The target is the SKP1 component dimerisation domain-containing protein of Steinernema hermaphroditum.

Target sequence: MASFLQFESNEGHIFHFPTSFAVHSSLLQQMFSDHGFESPEDATKEVIPLFSLDSSTLKHLGEWIKLVNLEEPISEEQLLQNRYTVGLPQEEEDLFESLDRADLSKLIVAAYFFECGLLTENLIKYVHSRLEGLSSEQMTQWLGLEDDKKRPMTEENEEGDLKRRRA

Starting minibinder: MSSRELSYDLAVILIEFNVLPEASDEEREEAKRLLREALEEAESGSPSAPKSLARVRRRLREIRARLARR

Predicted structure:
Amino acid sequence: MASFLQFESNEGHIFHFPTSFAVHSSLLQQMFSDHGFESPEDATKEVIPLFSLDSSTLKHLGEWIKLVNLEEPISEEQLLQNRYTVGLPQEEEDLFESLDRADLSKLIVAAYFFECGLLTENLIKYVHSRLEGLSSEQMTQWLGLEDDKKRPMTEENEEGDLKRRRA
Amino acid sequence: MSSRELSYDLAVILIEFNVLPEASDEEREEAKRLLREALEEAESGSPSAPKSLARVRRRLREIRARLARR
Repeated sequence: MASFLQFESNEGHIFHFPTSFAVHSSLLQQMFSDHGFESPEDATKEVIPLFSLDSSTLKHLGEWIKLVNLEEPISEEQLLQNRYTVGLPQEEEDLFESLDRADLSKLIVAAYFFECGLLTENLIKYVHSRLEGLSSEQMTQWLGLEDDKKRPMTEENEEGDLKRRRA
Repeated sequence: MSSRELSYDLAVILIEFNVLPEASDEEREEAKRLLREALEEAESGSPSAPKSLARVRRRLREIRARLARR
């Protein structure tokens, strides 16, 4: 029988993620150790409040969790080796592509909050694919890093031409 | 540093920027300026681009360490 952890968004909504997700989150591992739980299954009776994460972000995290095999642990060293040699699975790329920049940024923050190296590395691969071939001005625009006083971006790539970027 | 490694370094930096909202305005603007300069150097093929990117990453690490002490 699958076990699920319960998370409460900052809007009060409850989300259920499999206990296998906790194996990939250094934050949750530390939290369970601090509370004396011997395994994630011991924490399934608790509701874990997430004061900094909204419901849309937890929805998208839940969608990502359904796409990946979380049953196998992976070391930080293996994640780094995979960065240059293992491509981003198409299903994960499609999910990230479906997010507008605000939602993508929030999912990145969630990956960092949970210290979920697998999600973080896959987001790096996605961002790398979006940056390929862009000029410095185009990268600045994509990142929202423009100075508030600067002129509007030129039109070289504003159409959101995602079709030209490889997955 | 290969071109592929350089572009992955950029992606890492950009992920790290998404966690800067708690930094001061001054820290954020400094980090943005350093990144814009590094991006221009990387685009032009400047041999200093890897060092400029390393400076951005170092600054981001310093900011995160300061915030963690609060």

All structures here are computer models, and every effect on binding is predicted from them rather than measured.

What happens when the binder's second helix takes the mutation E43D?

Prediction: Binding is essentially unchanged, and the starting design remains the current lead. The shorter Asp43 keeps the hydrogen bonds to the target's Ser136, though it no longer rests against Ser135. Elsewhere, binder Ser7 loses its hydrogen bond to target His128.

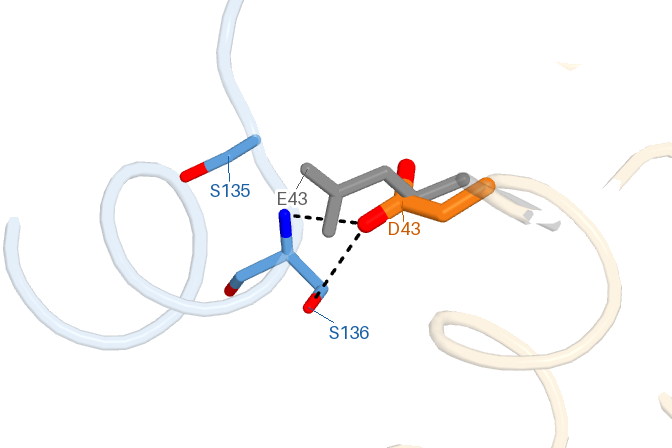
E43D near target Ser135 and Ser136, with the old side chain in gray, the new one in orange and target residues in blue. In every panel, a dashed line is a polar contact in that particular model; some don't hold up in repeat predictions, and the text doesn't count them.

How does A11D, in the first helix, fare?

Prediction: The calculation disfavors it. Ala11 fits against the target's Val127 and His128, and the mutant cannot be placed reliably. A larger, charged side chain probably suits this close, partly nonpolar spot poorly.

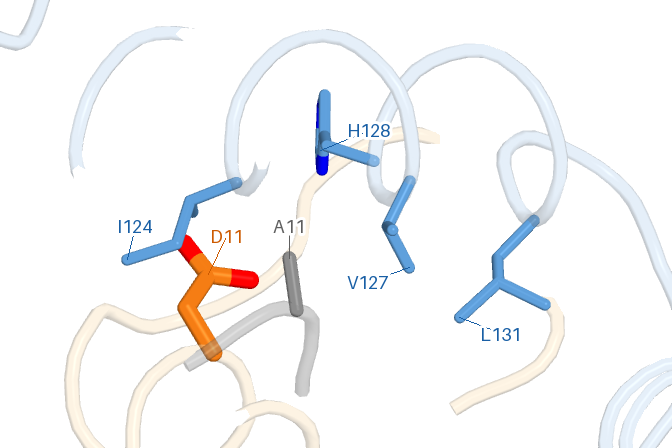
A11D with target Ile124, Val127, His128 and Leu131.

What if the same helix carries Y8H and L14P?

Prediction: This mutant is a poorer predicted binder. Tyr8 lies among the target's Arg83, Tyr84, Ile124, Lys125 and His128, while Leu14 meets Val127, Leu131 and Leu143. The mutant's position is too uncertain to read new contacts. Histidine offers a smaller ring and proline tends to break helices, so either could be responsible.

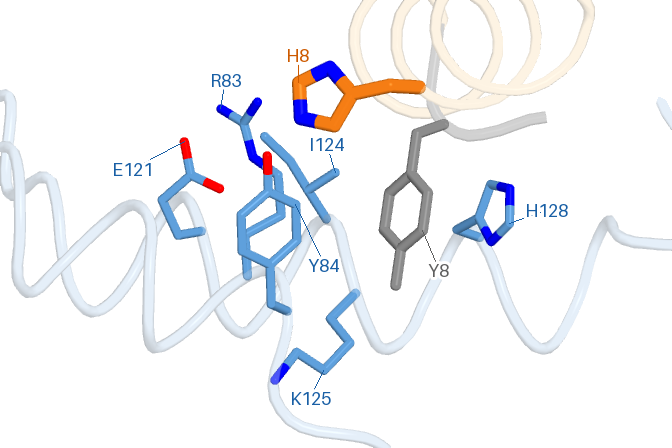
Y8H with target residues including Arg83, Tyr84 and His128.

Further along that helix, what do N18Q and V19L do?

Prediction: The modelled interface improves greatly, and this mutant becomes the current lead. Gln18 keeps the hydrogen bond that Asn18 makes to target Ser105, and also lies against that residue and Ile108. Leu19 retains the contact with target Tyr112 and reaches Val109. Each side chain gains a carbon without changing character, which plausibly fills the interface better, though their shares cannot be separated.

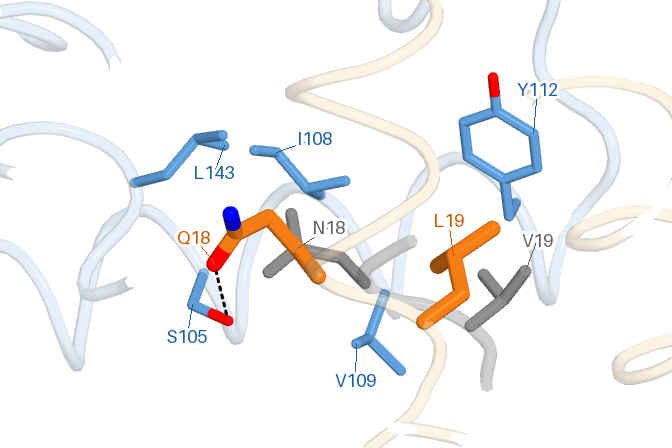
N18Q and V19L with target Ser105, Ile108, Val109 and Tyr112.

What follows from E16D together with L19E?

Prediction: Binding is expected to be much weaker. Asp16 forms a hydrogen bond to target Tyr112, which Glu16 only grazes. Glu19 still meets Val109 and Tyr112, but putting a charge on that hydrophobic patch may cost more than the new bond repays. Binder Arg4 also loses its hold on target Tyr84.

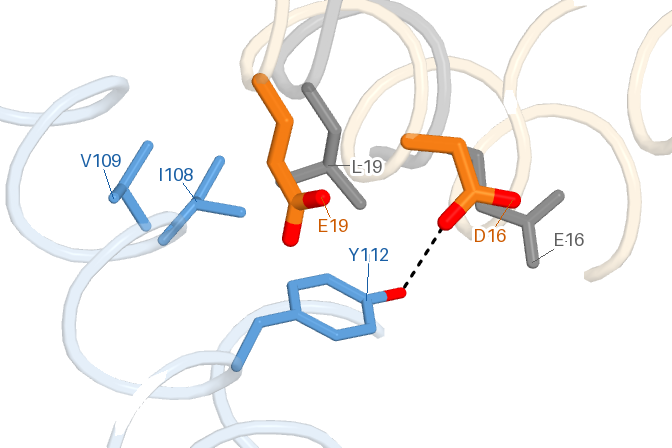
L19E and E16D with target Ile108, Val109 and Tyr112.

Does P21Q, in the loop after the first helix, make a difference?

Prediction: The calculation favors it, making it the current lead. Pro21 has no consistent contact with the target, whereas Gln21 brushes Ser105 and Val109. Such light contact explains little, and a more flexible loop may contribute.

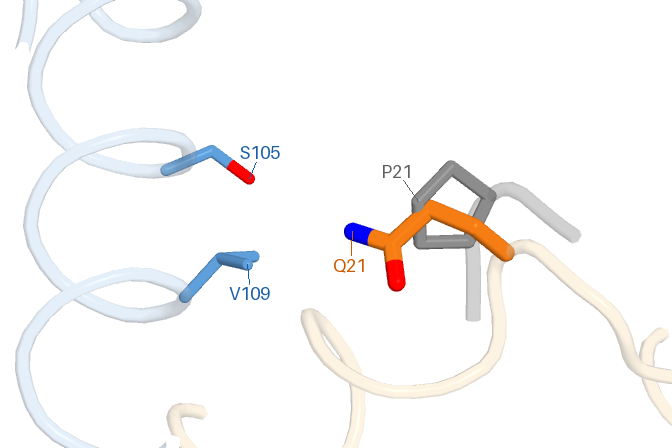
P21Q with target Ser105 and Val109.

What is the effect of L39V in the second helix?

Prediction: The modelled interface is about as good as before, so the lead keeps Leu39. Valine meets the same target residues, Ser136 and Met139, suggesting that a smaller hydrophobic side chain suffices here.

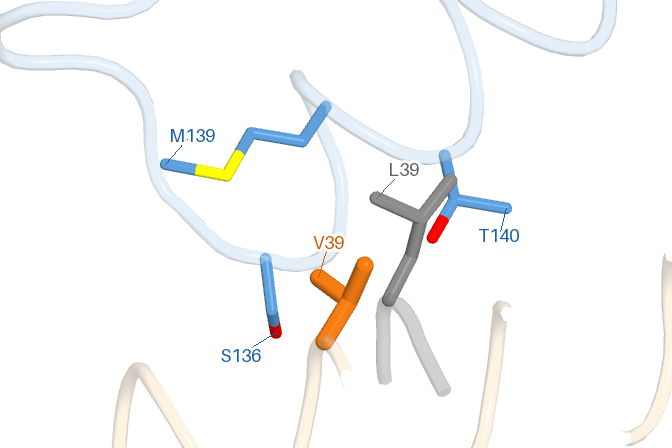
L39V with target Ser136, Met139 and Thr140.

How does the first helix respond to E5M and E16G?

Prediction: The modelled interface deteriorates. Met5 lies against target Tyr84 just as Glu5 does, and Gly16 gives up only a glancing contact with Tyr112. These contacts hardly explain the loss. Glycine may destabilize the helix, but neither mutation is tested alone.

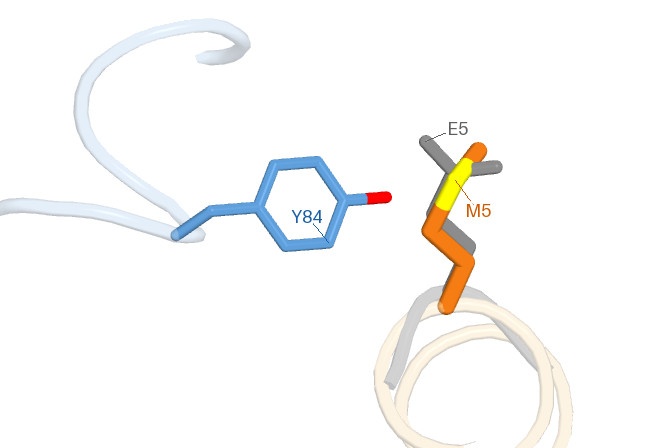
E5M with target Tyr84.

What comes of reversing a charge in the second helix with R36E?

Prediction: The calculation shows no real preference, and Arg36 stays. Both side chains merely skim the target's Thr140 and Glu146, so charge seems to matter little at this position in the current lead.

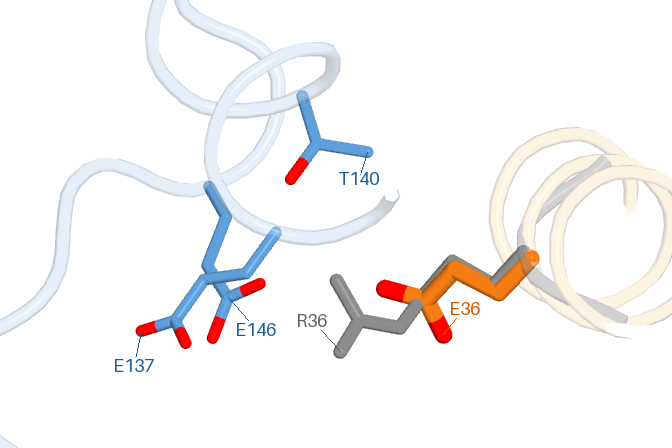
R36E with target Glu137, Thr140 and Glu146.

What about Y8K in the first helix?

Prediction: This mutant is expected to be a far weaker binder. Lys8 still touches target Tyr84 and His128, but loses Arg83, including the hydrogen bond to its backbone, along with Ile124 and Lys125. A slender chain probably cannot cover the surface that the aromatic ring spans, and it brings positive charge to an already basic neighborhood.

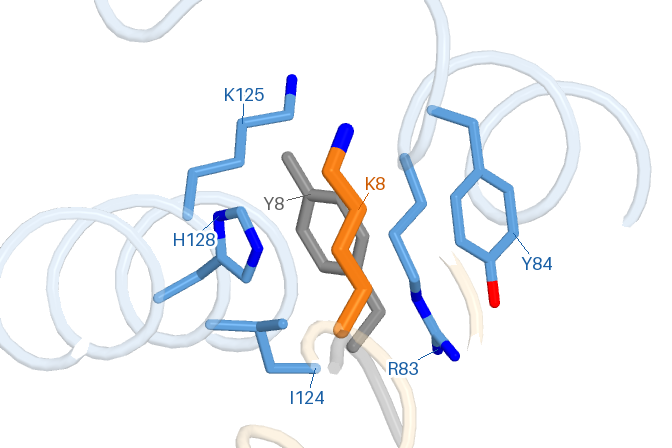
Y8K with target Arg83, Tyr84, Ile124, Lys125 and His128.

What happens when L35I accompanies L39V in the second helix?

Prediction: Binding is expected to be stronger, and both mutations join the current lead. Ile35 keeps the contact with target Leu145, Val39 keeps Ser136 and Met139, and binder Arg36 settles against target Thr140. Since L39V alone is neutral, the gain presumably comes from Ile35 or the combination, perhaps through a subtle change in fit.

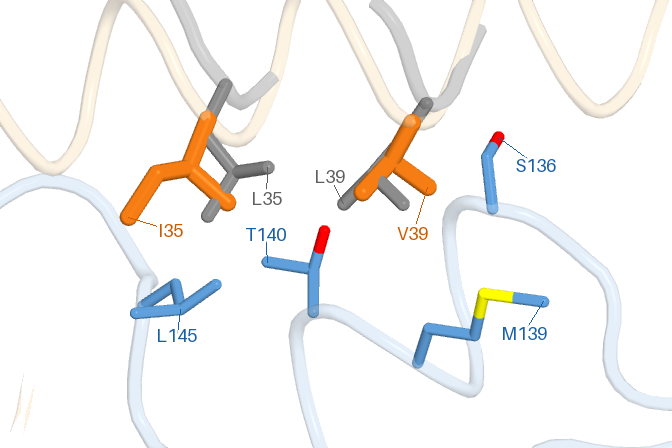
L39V and L35I with target Ser136, Met139, Thr140 and Leu145.

How does I15V, in the middle of the first helix, compare?

Prediction: It is about level in the calculation, and Ile15 is retained. Val15 no longer reaches target Leu123 but still meets Ile108, Tyr112, Ile124 and Val127, apparently enough of this hydrophobic cluster. Binder Tyr8 meanwhile alters its hydrogen bonding to target Arg83 and loses touch with Lys125.

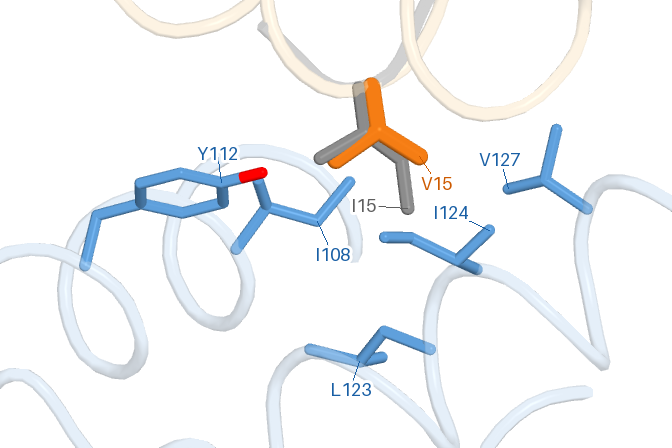
I15V with target Ile108, Tyr112, Leu123, Ile124 and Val127.

What do E5K and Q18Y do at opposite ends of that helix?

Prediction: The modelled interface deteriorates sharply. Lys5 keeps only faint contact with target Tyr84. Tyr18 lies against the target's Arg101, Ser105 and Ile108, but lacks the hydrogen bond from Gln18 to Ser105. Either loss could matter, and touching more of the target evidently does not ensure stronger predicted binding.

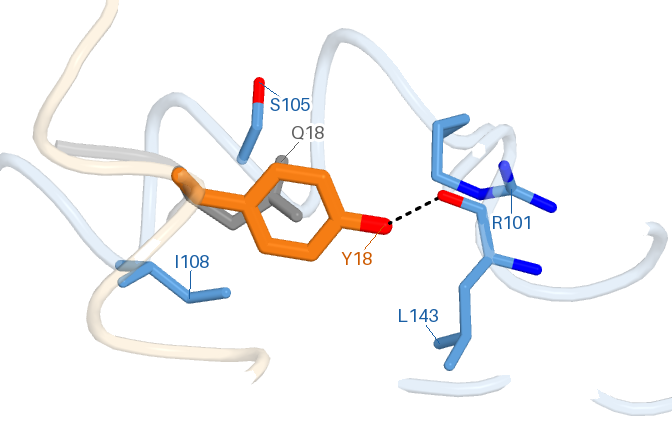
Q18Y with target Arg101, Ser105, Ile108 and Leu143.

And R4I with L19A, also in the first helix?

Prediction: The result is a poorer predicted binder. Arg4 lies against target Tyr84 and hydrogen-bonds to its backbone, while Ile4 only grazes His128. Ala19 keeps target Tyr112 but falls short of Val109. Binder Gln18 gains a hydrogen bond to the target's Leu143 backbone, and binder Gln21 loses one it has by now formed with Ser105. Both mutations remove contacts, so either may be at fault.

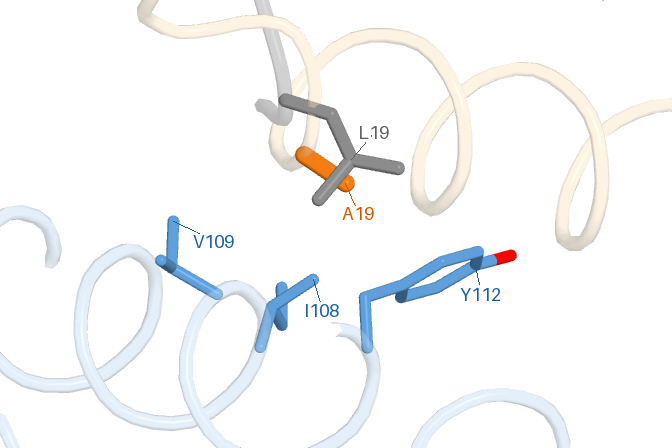
L19A with target Ile108, Val109 and Tyr112.

What does a polar side chain do midway along this helix, in V12Q?

Prediction: Binding is much the same in the model, so Val12 stays. Gln12 preserves the contact with target Ile124 and adds a hydrogen bond to Arg83. Binder Glu16 moves against target Tyr112, but Gln21 loses its bond to Ser105, and these changes may cancel.

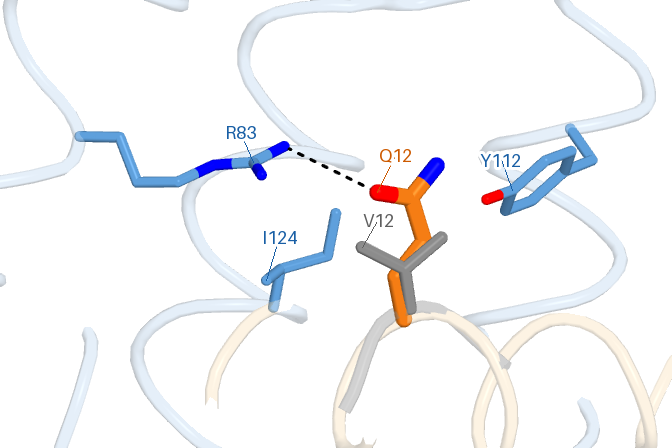
V12Q with target Arg83, Tyr112 and Ile124.

Does D9E, in the first helix, change anything?

Prediction: This is a better predicted binder and becomes the current lead. Neither Asp9 nor Glu9 makes lasting contact with the target, so the interface offers no explanation. Glutamate generally suits helices better than aspartate and may steady this one.

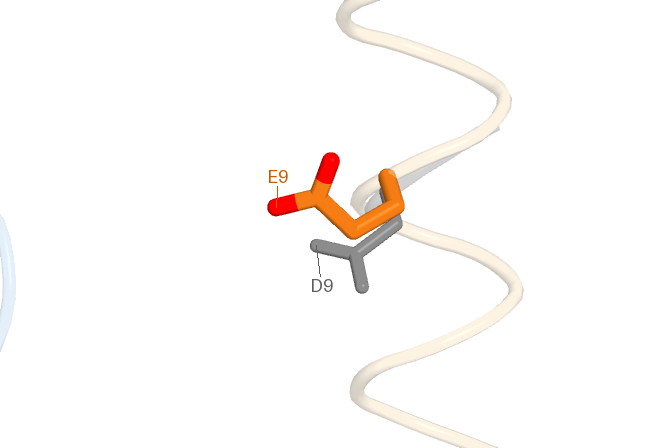
D9E, with no target residue close enough to be drawn.

What about A68D, near the end of the third helix?

Prediction: The calculation is indifferent, and Ala68 remains. Neither side chain engages the target consistently, which probably explains the tolerance. A new contact between binder Leu10 and target Leu131 brings no evident benefit.

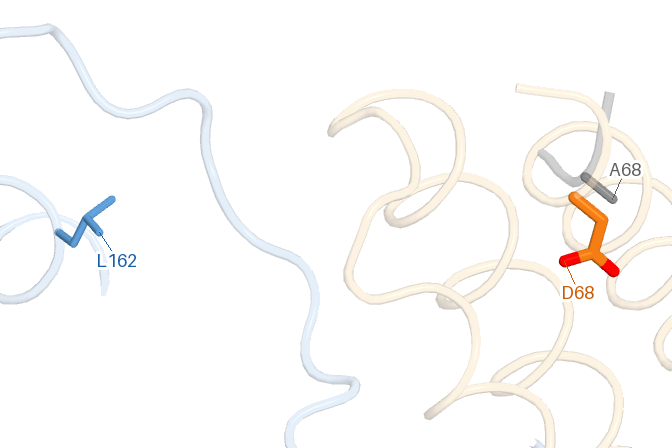
A68D with target Leu162.

How does S24E fare in the loop between the first two helices?

Prediction: The modelled interface neither improves nor deteriorates, and the lead keeps Ser24. Like serine, the glutamate finds no steady partner on the target, so its charge probably just faces solvent.

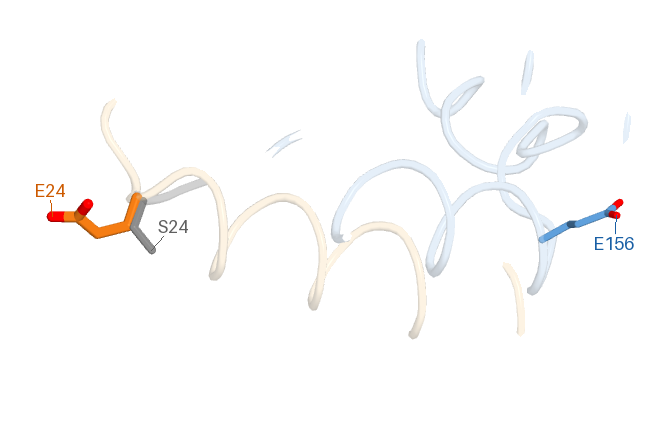
S24E with target Glu156.

What does L10I do in the first helix?

Prediction: The calculation favors this mutant, and it becomes the current lead. Leu10 touches target Met139 in the starting design but has no stable contact by this stage. Ile10 restores that contact, perhaps because its branched shape fits better. Binder Glu29 also escapes the like charge of target Asp148, although binder Lys32 loses its salt bridge to that residue and Arg36 its hydrogen bond to the target's Leu145 backbone.

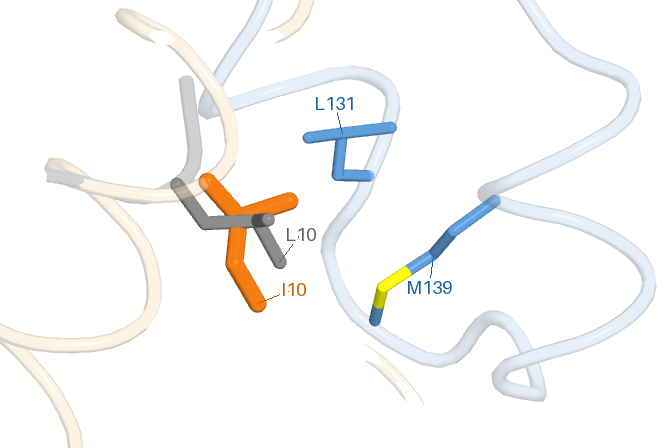
L10I with target Leu131 and Met139.

The best design overall carries D9E, L10I, N18Q, V19L, P21Q, L35I and L39V. It is expected to be a much stronger binder than the starting design, and its interface is modelled with confidence.

Final sequence: MSSRELSYEIAVILIEFQLLQEASDEEREEAKRLIREAVEEAESGSPSAPKSLARVRRRLREIRARLARR

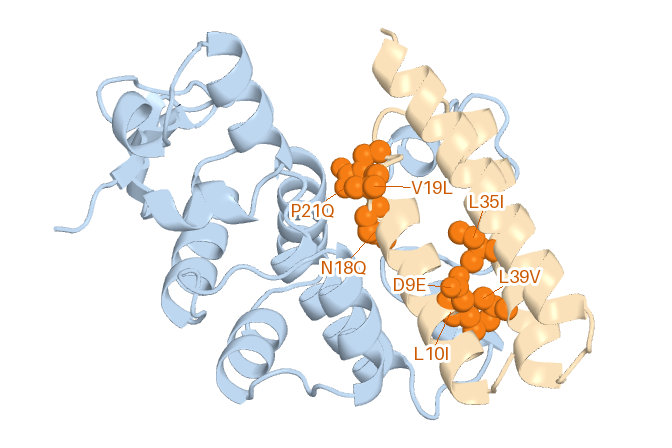
The final complex, with the target in pale blue, the binder in pale orange and side chains that differ from the start as orange spheres.

So what does this target want from a binder? The predictions favor a first helix that lays hydrophobic side chains along the target's nonpolar surface: a small Ala11 against Val127 and His128, Ile10 against Met139, Leu14 against Leu131 and Leu143, and isoleucine or valine at position 15 among Ile108, Ile124 and Val127. At one end, they favor the aromatic Tyr8 spanning target Arg83 to His128, with binder Arg4 and Glu5 beside target Tyr84. At the other, they favor Gln18, hydrogen-bonded to target Ser105, paired with Leu19 on Val109 and Tyr112.

The second helix adds hydrophobic Ile35 and Val39 against target Leu145 and Met139, and an acidic residue at position 43 that hydrogen-bonds to Ser136. Glu9 and Gln21 are also favored despite little direct contact, while binder positions 12, 24, 36 and 68 tolerate the substitutions tried.

The predictions argue against aspartate at position 11 and lysine at position 8. Less certainly, because these come in paired mutations, they discourage proline or glycine within the first helix, a bulky ring at 18, a charged or very small residue at 19, and giving up Arg4. Overall, they favor modest changes in side-chain length and shape that preserve each position's chemistry at the interface.